Biochemist: The target is an MTH865-like family protein from Methanosarcinales, possibly just one domain of it: MEVREEVHEQILEILKGAKFPINSLEELIAALPEGLDTTCSIGGVEVTAAEAKSLITDKDFPFKNAKQVADLMVERAGL

The starting design is an 87-residue minibinder: SKELKEQIEYLRREFIETAKEIGAEDEKVKEIIELFEKGELTHEKYEKILKKVLKKSPEKEELMLALQGIFLVYSIVEKMLKKEENN

Structure prediction before any mutation:
Amino acid sequence: MEVREEVHEQILEILKGAKFPINSLEELIAALPEGLDTTCSIGGVEVTAAEAKSLITDKDFPFKNAKQVADLMVERAGL
Amino acid sequence: SKELKEQIEYLRREFIETAKEIGAEDEKVKEIIELFEKGELTHEKYEKILKKVLKKSPEKEELMLALQGIFLVYSIVEKMLKKEENN
């Protein structure tokens, strides 16, 4: 499985229980199972939400579903 | 590995070049470059400086976002290299 697909699947799983729409970064972080400590594994190393959240700006909200978040994150990380 | 070291060097150049495109003479951009070159730039410090830059120059948001993307990937590859060297 490609790294892009692995990251995309992990983001979908992380957000599977989230309520949408999500209208702010605070709401997005609150929807994460471990908040800022939530991790995604890339190439055998873990990246936290705290490290990744700076890829998201106020202009990106609202998110309607987990797929929109996952699509944006893989695009912004250059995957 | 040799590939990871080459990626690190490429990403370092891309980071500095992109930062200079944002504003090579800007005091906050110079601060980001200095911290990055010293290995002292963290995502928290970057975010604090980013807020100051965007308060003054909100039109630079796309370039600062691109710069953050480069920094994140650099951080990931650096973690991979450190993991290799400790094994």

How does it sit?

Structural biologist: Everything said here about structures and binding comes from computation, not measurement. The binder's fourth helix makes most of the contacts. Its Leu72, Ile76 and Met80 cover a largely nonpolar target patch formed by Ile42, Gly43, Val45, Val47 and Leu55. Its Leu65 rests on target Thr57, and its Gln68 hydrogen-bonds to target Ser54. Binder Glu61 and Lys79 form salt bridges with target Lys59 and Glu51, respectively. From the third helix, His43 leans on target Glu51 and Glu47 pairs with target Lys53.

Biochemist: Each step alters the binder and is compared with the parent, the best design so far. What does p.Ile76Met do?

Structural biologist: It is predicted to destabilize the complex. Ile76 packs against target Ile42 and Val47, whereas the methionine variant has no reliable placement. A compact, branched side chain may suit that patch better than a long, flexible one.

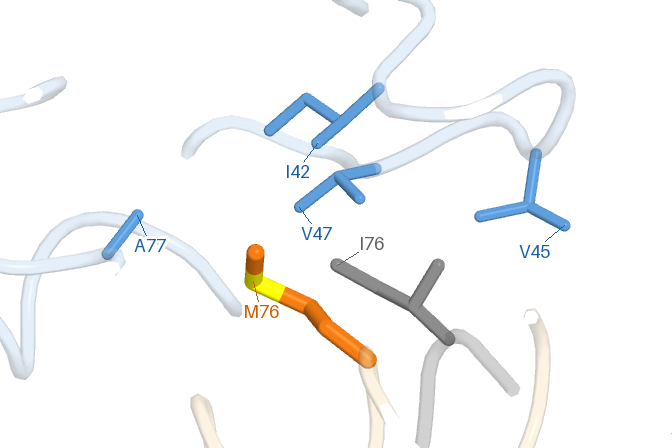
The p.Ile76Met site with target Ile42, Val45, Val47 and Ala77; in close-ups, old side chains are gray, new ones orange and target residues blue. Here and below, any dashes link polar atoms that lie close in one sampled model; the description keeps to bonds found in a majority of the models.

Biochemist: And p.His43Gly + p.Leu65Ile + p.Leu72Met?

Structural biologist: This set is also predicted to destabilize the complex. The original residues touch target Glu51, Thr57 and Leu55, and the variant's position is uncertain. Glycine removes a side chain and tends to weaken helices, but no single substitution can be blamed.

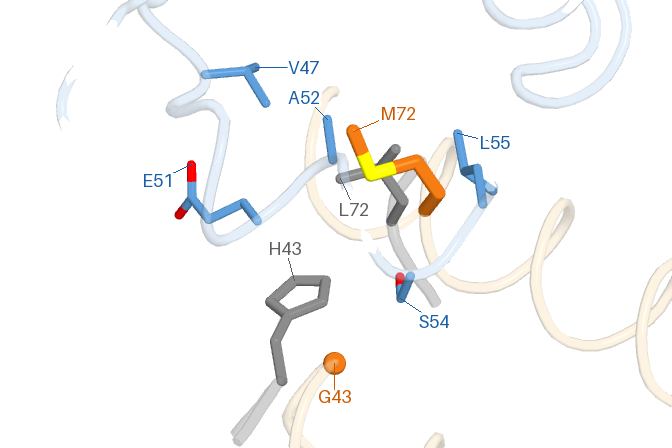
Binder p.Leu72Met and p.His43Gly near target Glu51, Ser54 and Leu55.

Biochemist: What about reversing a charge with p.Glu47Lys?

Structural biologist: The prediction is a less stable complex, with no dependable binding mode. Glu47 forms a salt bridge with target Lys53, so a lysine there probably exchanges attraction for repulsion.

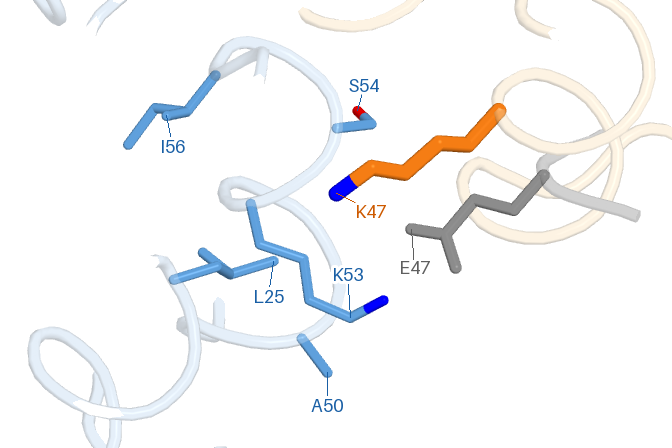
Binder p.Glu47Lys beside target Lys53 and Ser54.

Biochemist: How does p.Gln68Ala fare?

Structural biologist: It is predicted to stabilize the complex greatly, and this variant becomes the parent. Alanine gives up glutamine's hydrogen bond to target Ser54 but still packs against it. Meanwhile, binder Glu47 gains packing on target Lys53 and a hydrogen bond to the Ser54 backbone, and binder Glu61 gains one to target Thr57. The smaller side chain may let the surfaces settle together, outweighing the lost bond.

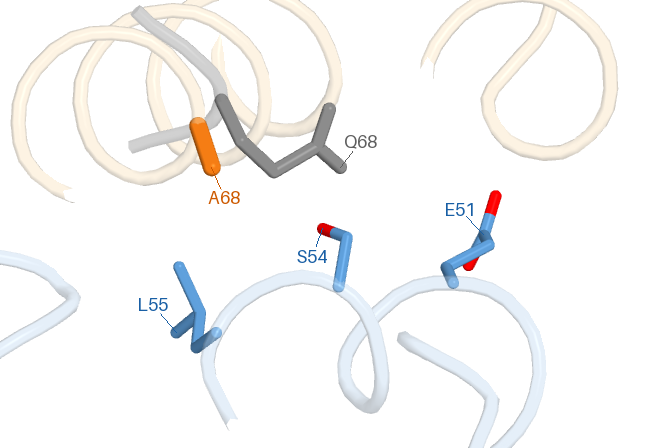
Binder p.Gln68Ala with target Glu51, Ser54 and Leu55.

Biochemist: Next is p.His43Phe.

Structural biologist: Predicted stability is essentially unchanged, so the parent stays. Either ring lies against target Glu51, suggesting that histidine's polarity is dispensable. Binder Glu47 shifts its hydrogen bond from the backbone of target Ser54 to the side chain and stops packing there, while binder Leu65 loses touch with target Arg76.

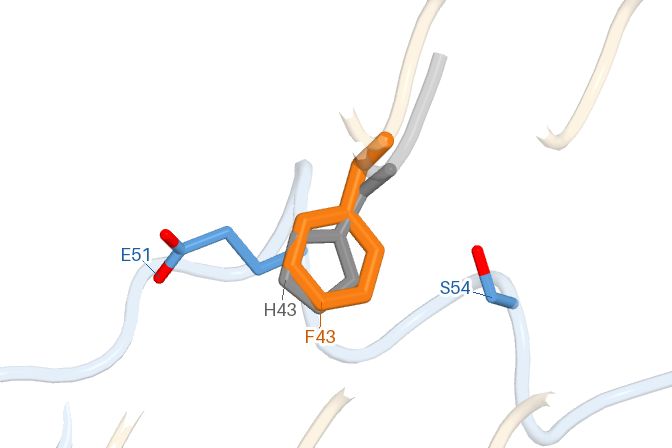
Binder p.His43Phe near target Glu51 and Ser54.

Biochemist: What happens with p.Met80Ile?

Structural biologist: It is predicted to leave the complex about as stable, and is not kept. Isoleucine covers target Gly43 and Val45 just as methionine does, so either nonpolar shape seems adequate.

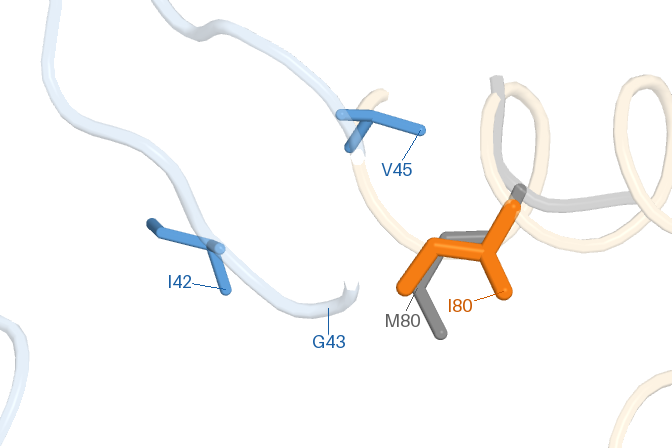
Binder p.Met80Ile with target Ile42, Gly43 and Val45.

Biochemist: And p.Leu65Ile + p.Ala68Thr + p.Lys79Leu?

Structural biologist: Together they are predicted to destabilize the complex severely, leaving no convincing arrangement. In the parent, Leu65 contacts target Leu55, Thr57 and Arg76, and Ala68 sits against target Ser54. Lys79 packs on target Val45, hydrogen-bonds to the Glu46 backbone and pairs with Glu51. Leucine cannot supply those polar interactions, and threonine may crowd Ser54, though their effects are not separated.

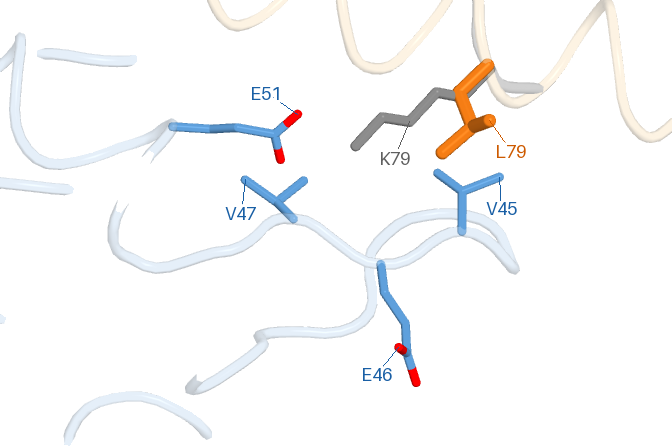
Binder p.Lys79Leu, laid onto the parent's pose, with target Val45, Glu46, Val47 and Glu51.

Biochemist: What comes of p.His43Phe + p.Tyr46Gln + p.Glu78Met?

Structural biologist: This combination is predicted to stabilize the complex, and all three substitutions join Ala68 in the new parent. Phe43 keeps histidine's contact with target Glu51, Gln46 only grazes target Ser54, as tyrosine does, and position 78 has no lasting contact either way. Binder Glu47 even loses its packing on target Lys53 and Ser54 and its backbone hydrogen bond, so the contacts do not explain the gain. Since p.His43Phe alone is neutral, the other substitutions presumably contribute, singly or in combination.

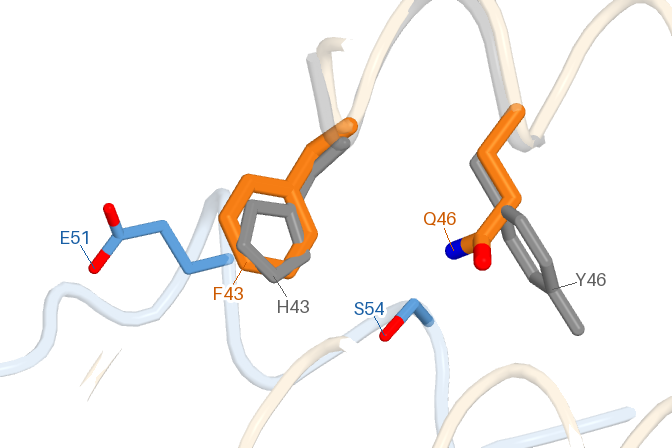
Binder p.His43Phe and p.Tyr46Gln near target Glu51 and Ser54.

Biochemist: Now p.Leu65Asn + p.Lys79Asn + p.Lys82Glu?

Structural biologist: These are predicted to destabilize the complex sharply, and the binder sits differently. Asn65 touches target Met1 in place of Leu55, Thr57 and Arg76. Asn79 lies on target Leu55, without lysine's links to Val45, Glu46 and Glu51. Position 82 stays out of steady contact. Losing both a nonpolar anchor and a salt bridge could explain the move.

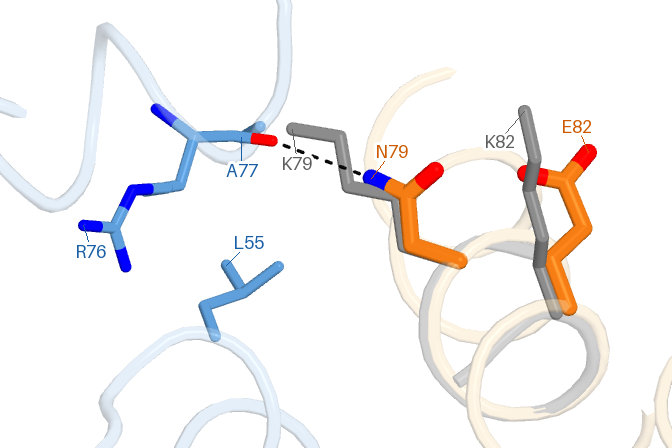
Binder p.Lys79Asn and p.Lys82Glu, with the old binder laid onto the new pose, near target Leu55, Arg76 and Ala77.

Biochemist: What does a larger side chain do in p.Leu72Phe?

Structural biologist: It makes no real difference to predicted stability, and the parent keeps leucine. The ring retains target Glu51 and Leu55 and also reaches Ile42, Val47, Ala52 and Ala77, while binder Leu65 loses contact with target Leu55. There appears to be room here, but touching more residues need not improve a design.

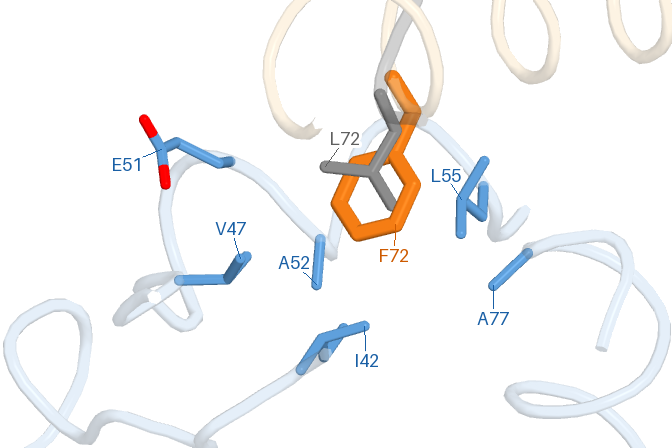
Binder p.Leu72Phe among target Ile42, Val47, Glu51, Ala52, Leu55 and Ala77.

Biochemist: And p.Ile70Thr?

Structural biologist: The complex is predicted to be about as stable as before, so the parent stands. Neither residue steadily touches the target, which probably explains the tolerance.

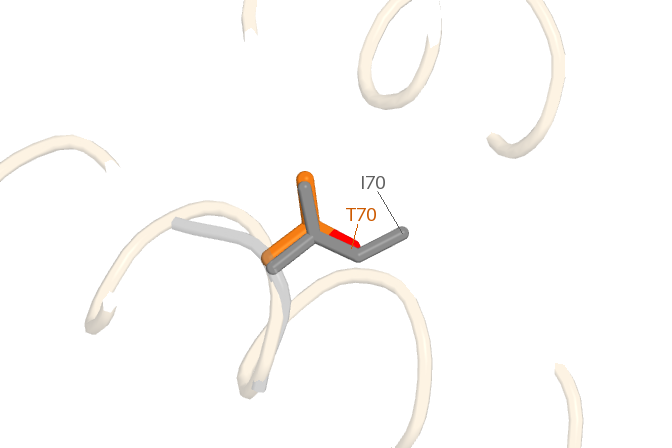
Binder p.Ile70Thr, with no target residue near enough to be drawn.

Biochemist: How about p.Leu72Gln + p.Ile76Met + p.Met80Ile?

Structural biologist: A large destabilization is predicted, and the binder cannot be placed with confidence. The parent's residues here cover the target's nonpolar patch, from Leu55 to Ile42 and Val45. Glutamine brings a polar amide to that surface, probably at a cost. On earlier parents, p.Ile76Met alone is unfavorable and p.Met80Ile neutral, making the latter the least likely cause.

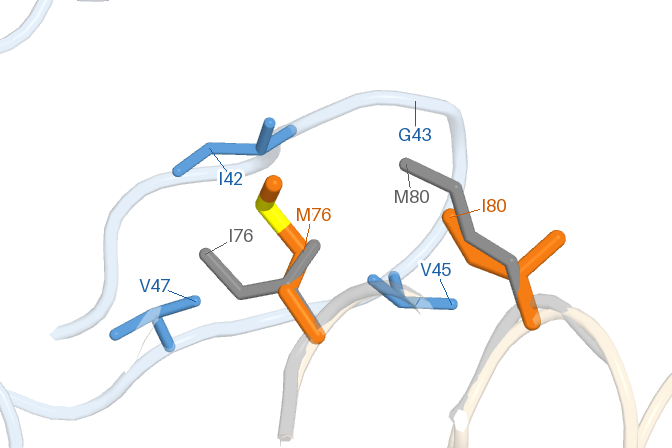
Binder p.Met80Ile and p.Ile76Met, laid onto the parent's pose, with target Ile42, Gly43, Val45 and Val47.

Biochemist: What follows from p.Glu47Lys + p.Leu72His + p.Met80Phe?

Structural biologist: They are predicted to destabilize the complex heavily, with no trustworthy fit. The charge reversal again removes the partner for target Lys53. Histidine adds polarity where leucine meets target Glu51 and Leu55, and phenylalanine may be too bulky where methionine meets target Ile42, Gly43 and Val45. Their individual shares are unknown.

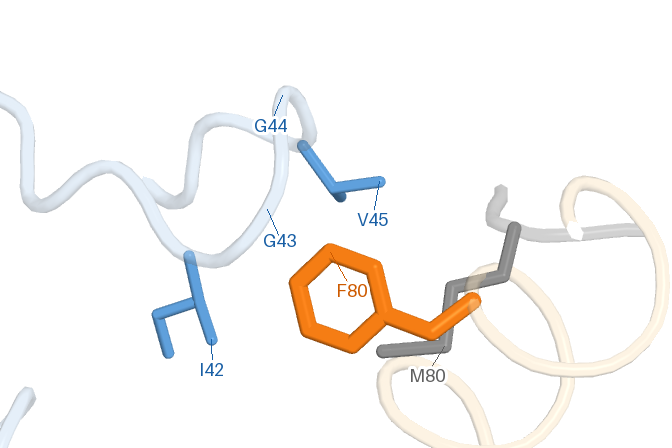
Binder p.Met80Phe beside target Ile42, Gly43, Gly44 and Val45.

Biochemist: And p.Glu61Lys + p.Leu65Thr + p.Leu72Phe?

Structural biologist: The predicted complex is far less stable. Lys61 still touches target Lys59 but loses the salt bridge and the contact with Thr57. Thr65 keeps target Arg76 while giving up Leu55 and Thr57. Phe72 makes the same broad contacts as in its neutral solo step, so suspicion falls on the like charges at 61, the thinner packing at 65, or both.

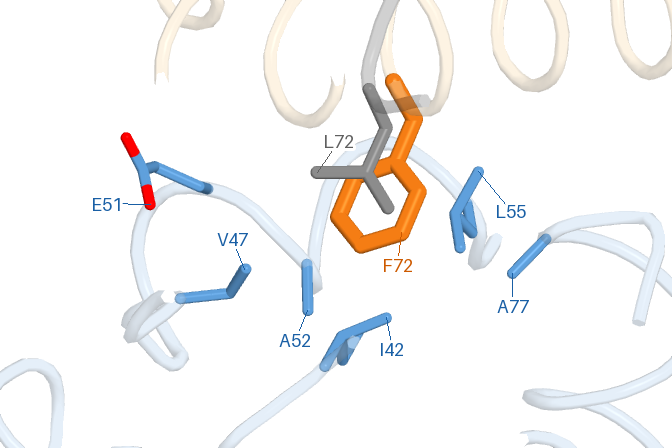
Binder p.Leu72Phe with target Ile42, Val47, Glu51, Ala52, Leu55 and Ala77.

Biochemist: What about p.Glu61Asp, which keeps the charge?

Structural biologist: It is predicted to destabilize the complex. Aspartate preserves the salt bridge with target Lys59 but loses glutamate's packing on Thr57 and Lys59. Length therefore seems to matter alongside charge.

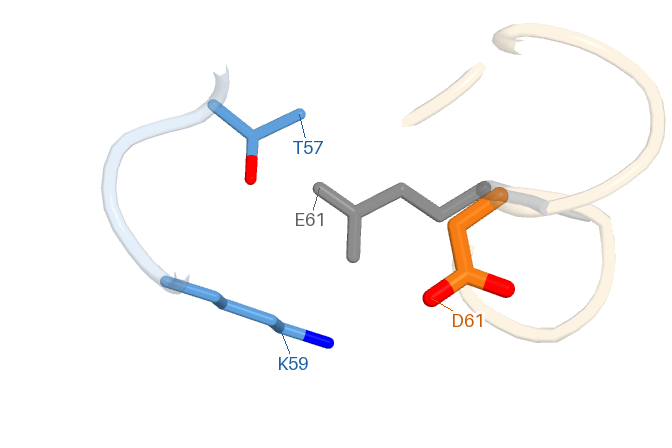
Binder p.Glu61Asp with target Thr57 and Lys59.

Biochemist: And p.Phe43Leu + p.Ala68Ser + p.Met80Tyr?

Structural biologist: The set is predicted to destabilize the complex strongly, and no clear docking emerges. It removes the ring against target Glu51, adds a hydroxyl beside target Ser54, and puts a bulky aromatic where methionine meets target Ile42, Gly43 and Val45. Any of these could contribute.

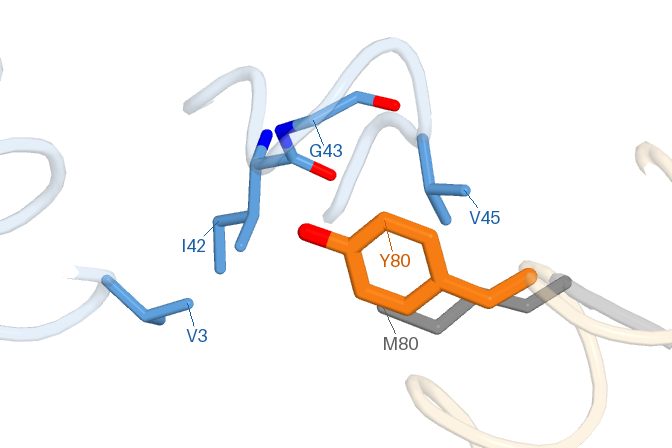
Binder p.Met80Tyr near target Val3, Ile42, Gly43 and Val45.

Biochemist: Which design comes out best overall?

Structural biologist: The one carrying p.His43Phe + p.Tyr46Gln + p.Gln68Ala + p.Glu78Met. Its modelled interface is confident, and it is predicted to form a far more stable complex than the starting design: SKELKEQIEYLRREFIETAKEIGAEDEKVKEIIELFEKGELTFEKQEKILKKVLKKSPEKEELMLALAGIFLVYSIVMKMLKKEENN

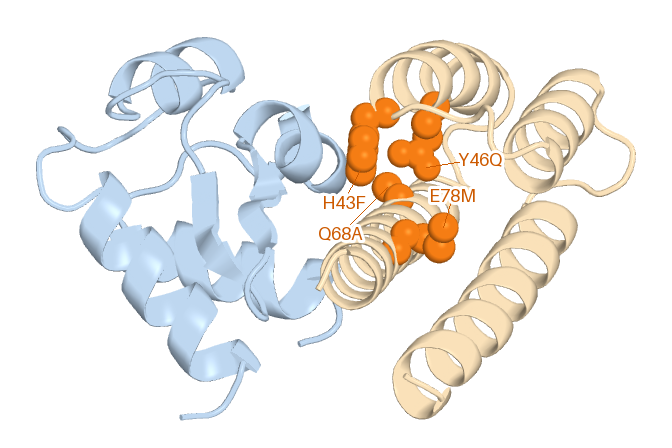
The final complex, with the target pale blue, the binder pale orange and side chains that differ from the start as orange spheres.

Biochemist: So what does this target want from a binder?

Structural biologist: The predictions favor a nonpolar stripe along the fourth helix: leucine at 65, leucine or phenylalanine at 72, isoleucine at 76, and methionine or isoleucine at 80. Alanine at 68, against target Ser54, gives the clearest single gain. Around that stripe they favor complementary charges, with binder Glu47 facing target Lys53, Glu61 facing Lys59 and Lys79 facing Glu51, while binder Lys83 hydrogen-bonds to the target's Gly44 backbone. Either histidine or phenylalanine serves at 43, and the benefit of Phe43 with Gln46 and Met78 is seen only as a set.

The predictions argue against lysine at 47, aspartate at 61, glutamine at 68 and methionine at 76. With less certainty, because these appear only in combinations, they also discourage lysine at 61, polar residues at 65 or 72, hydroxyl side chains at 68, loss of Lys79, and aromatic rings at 80.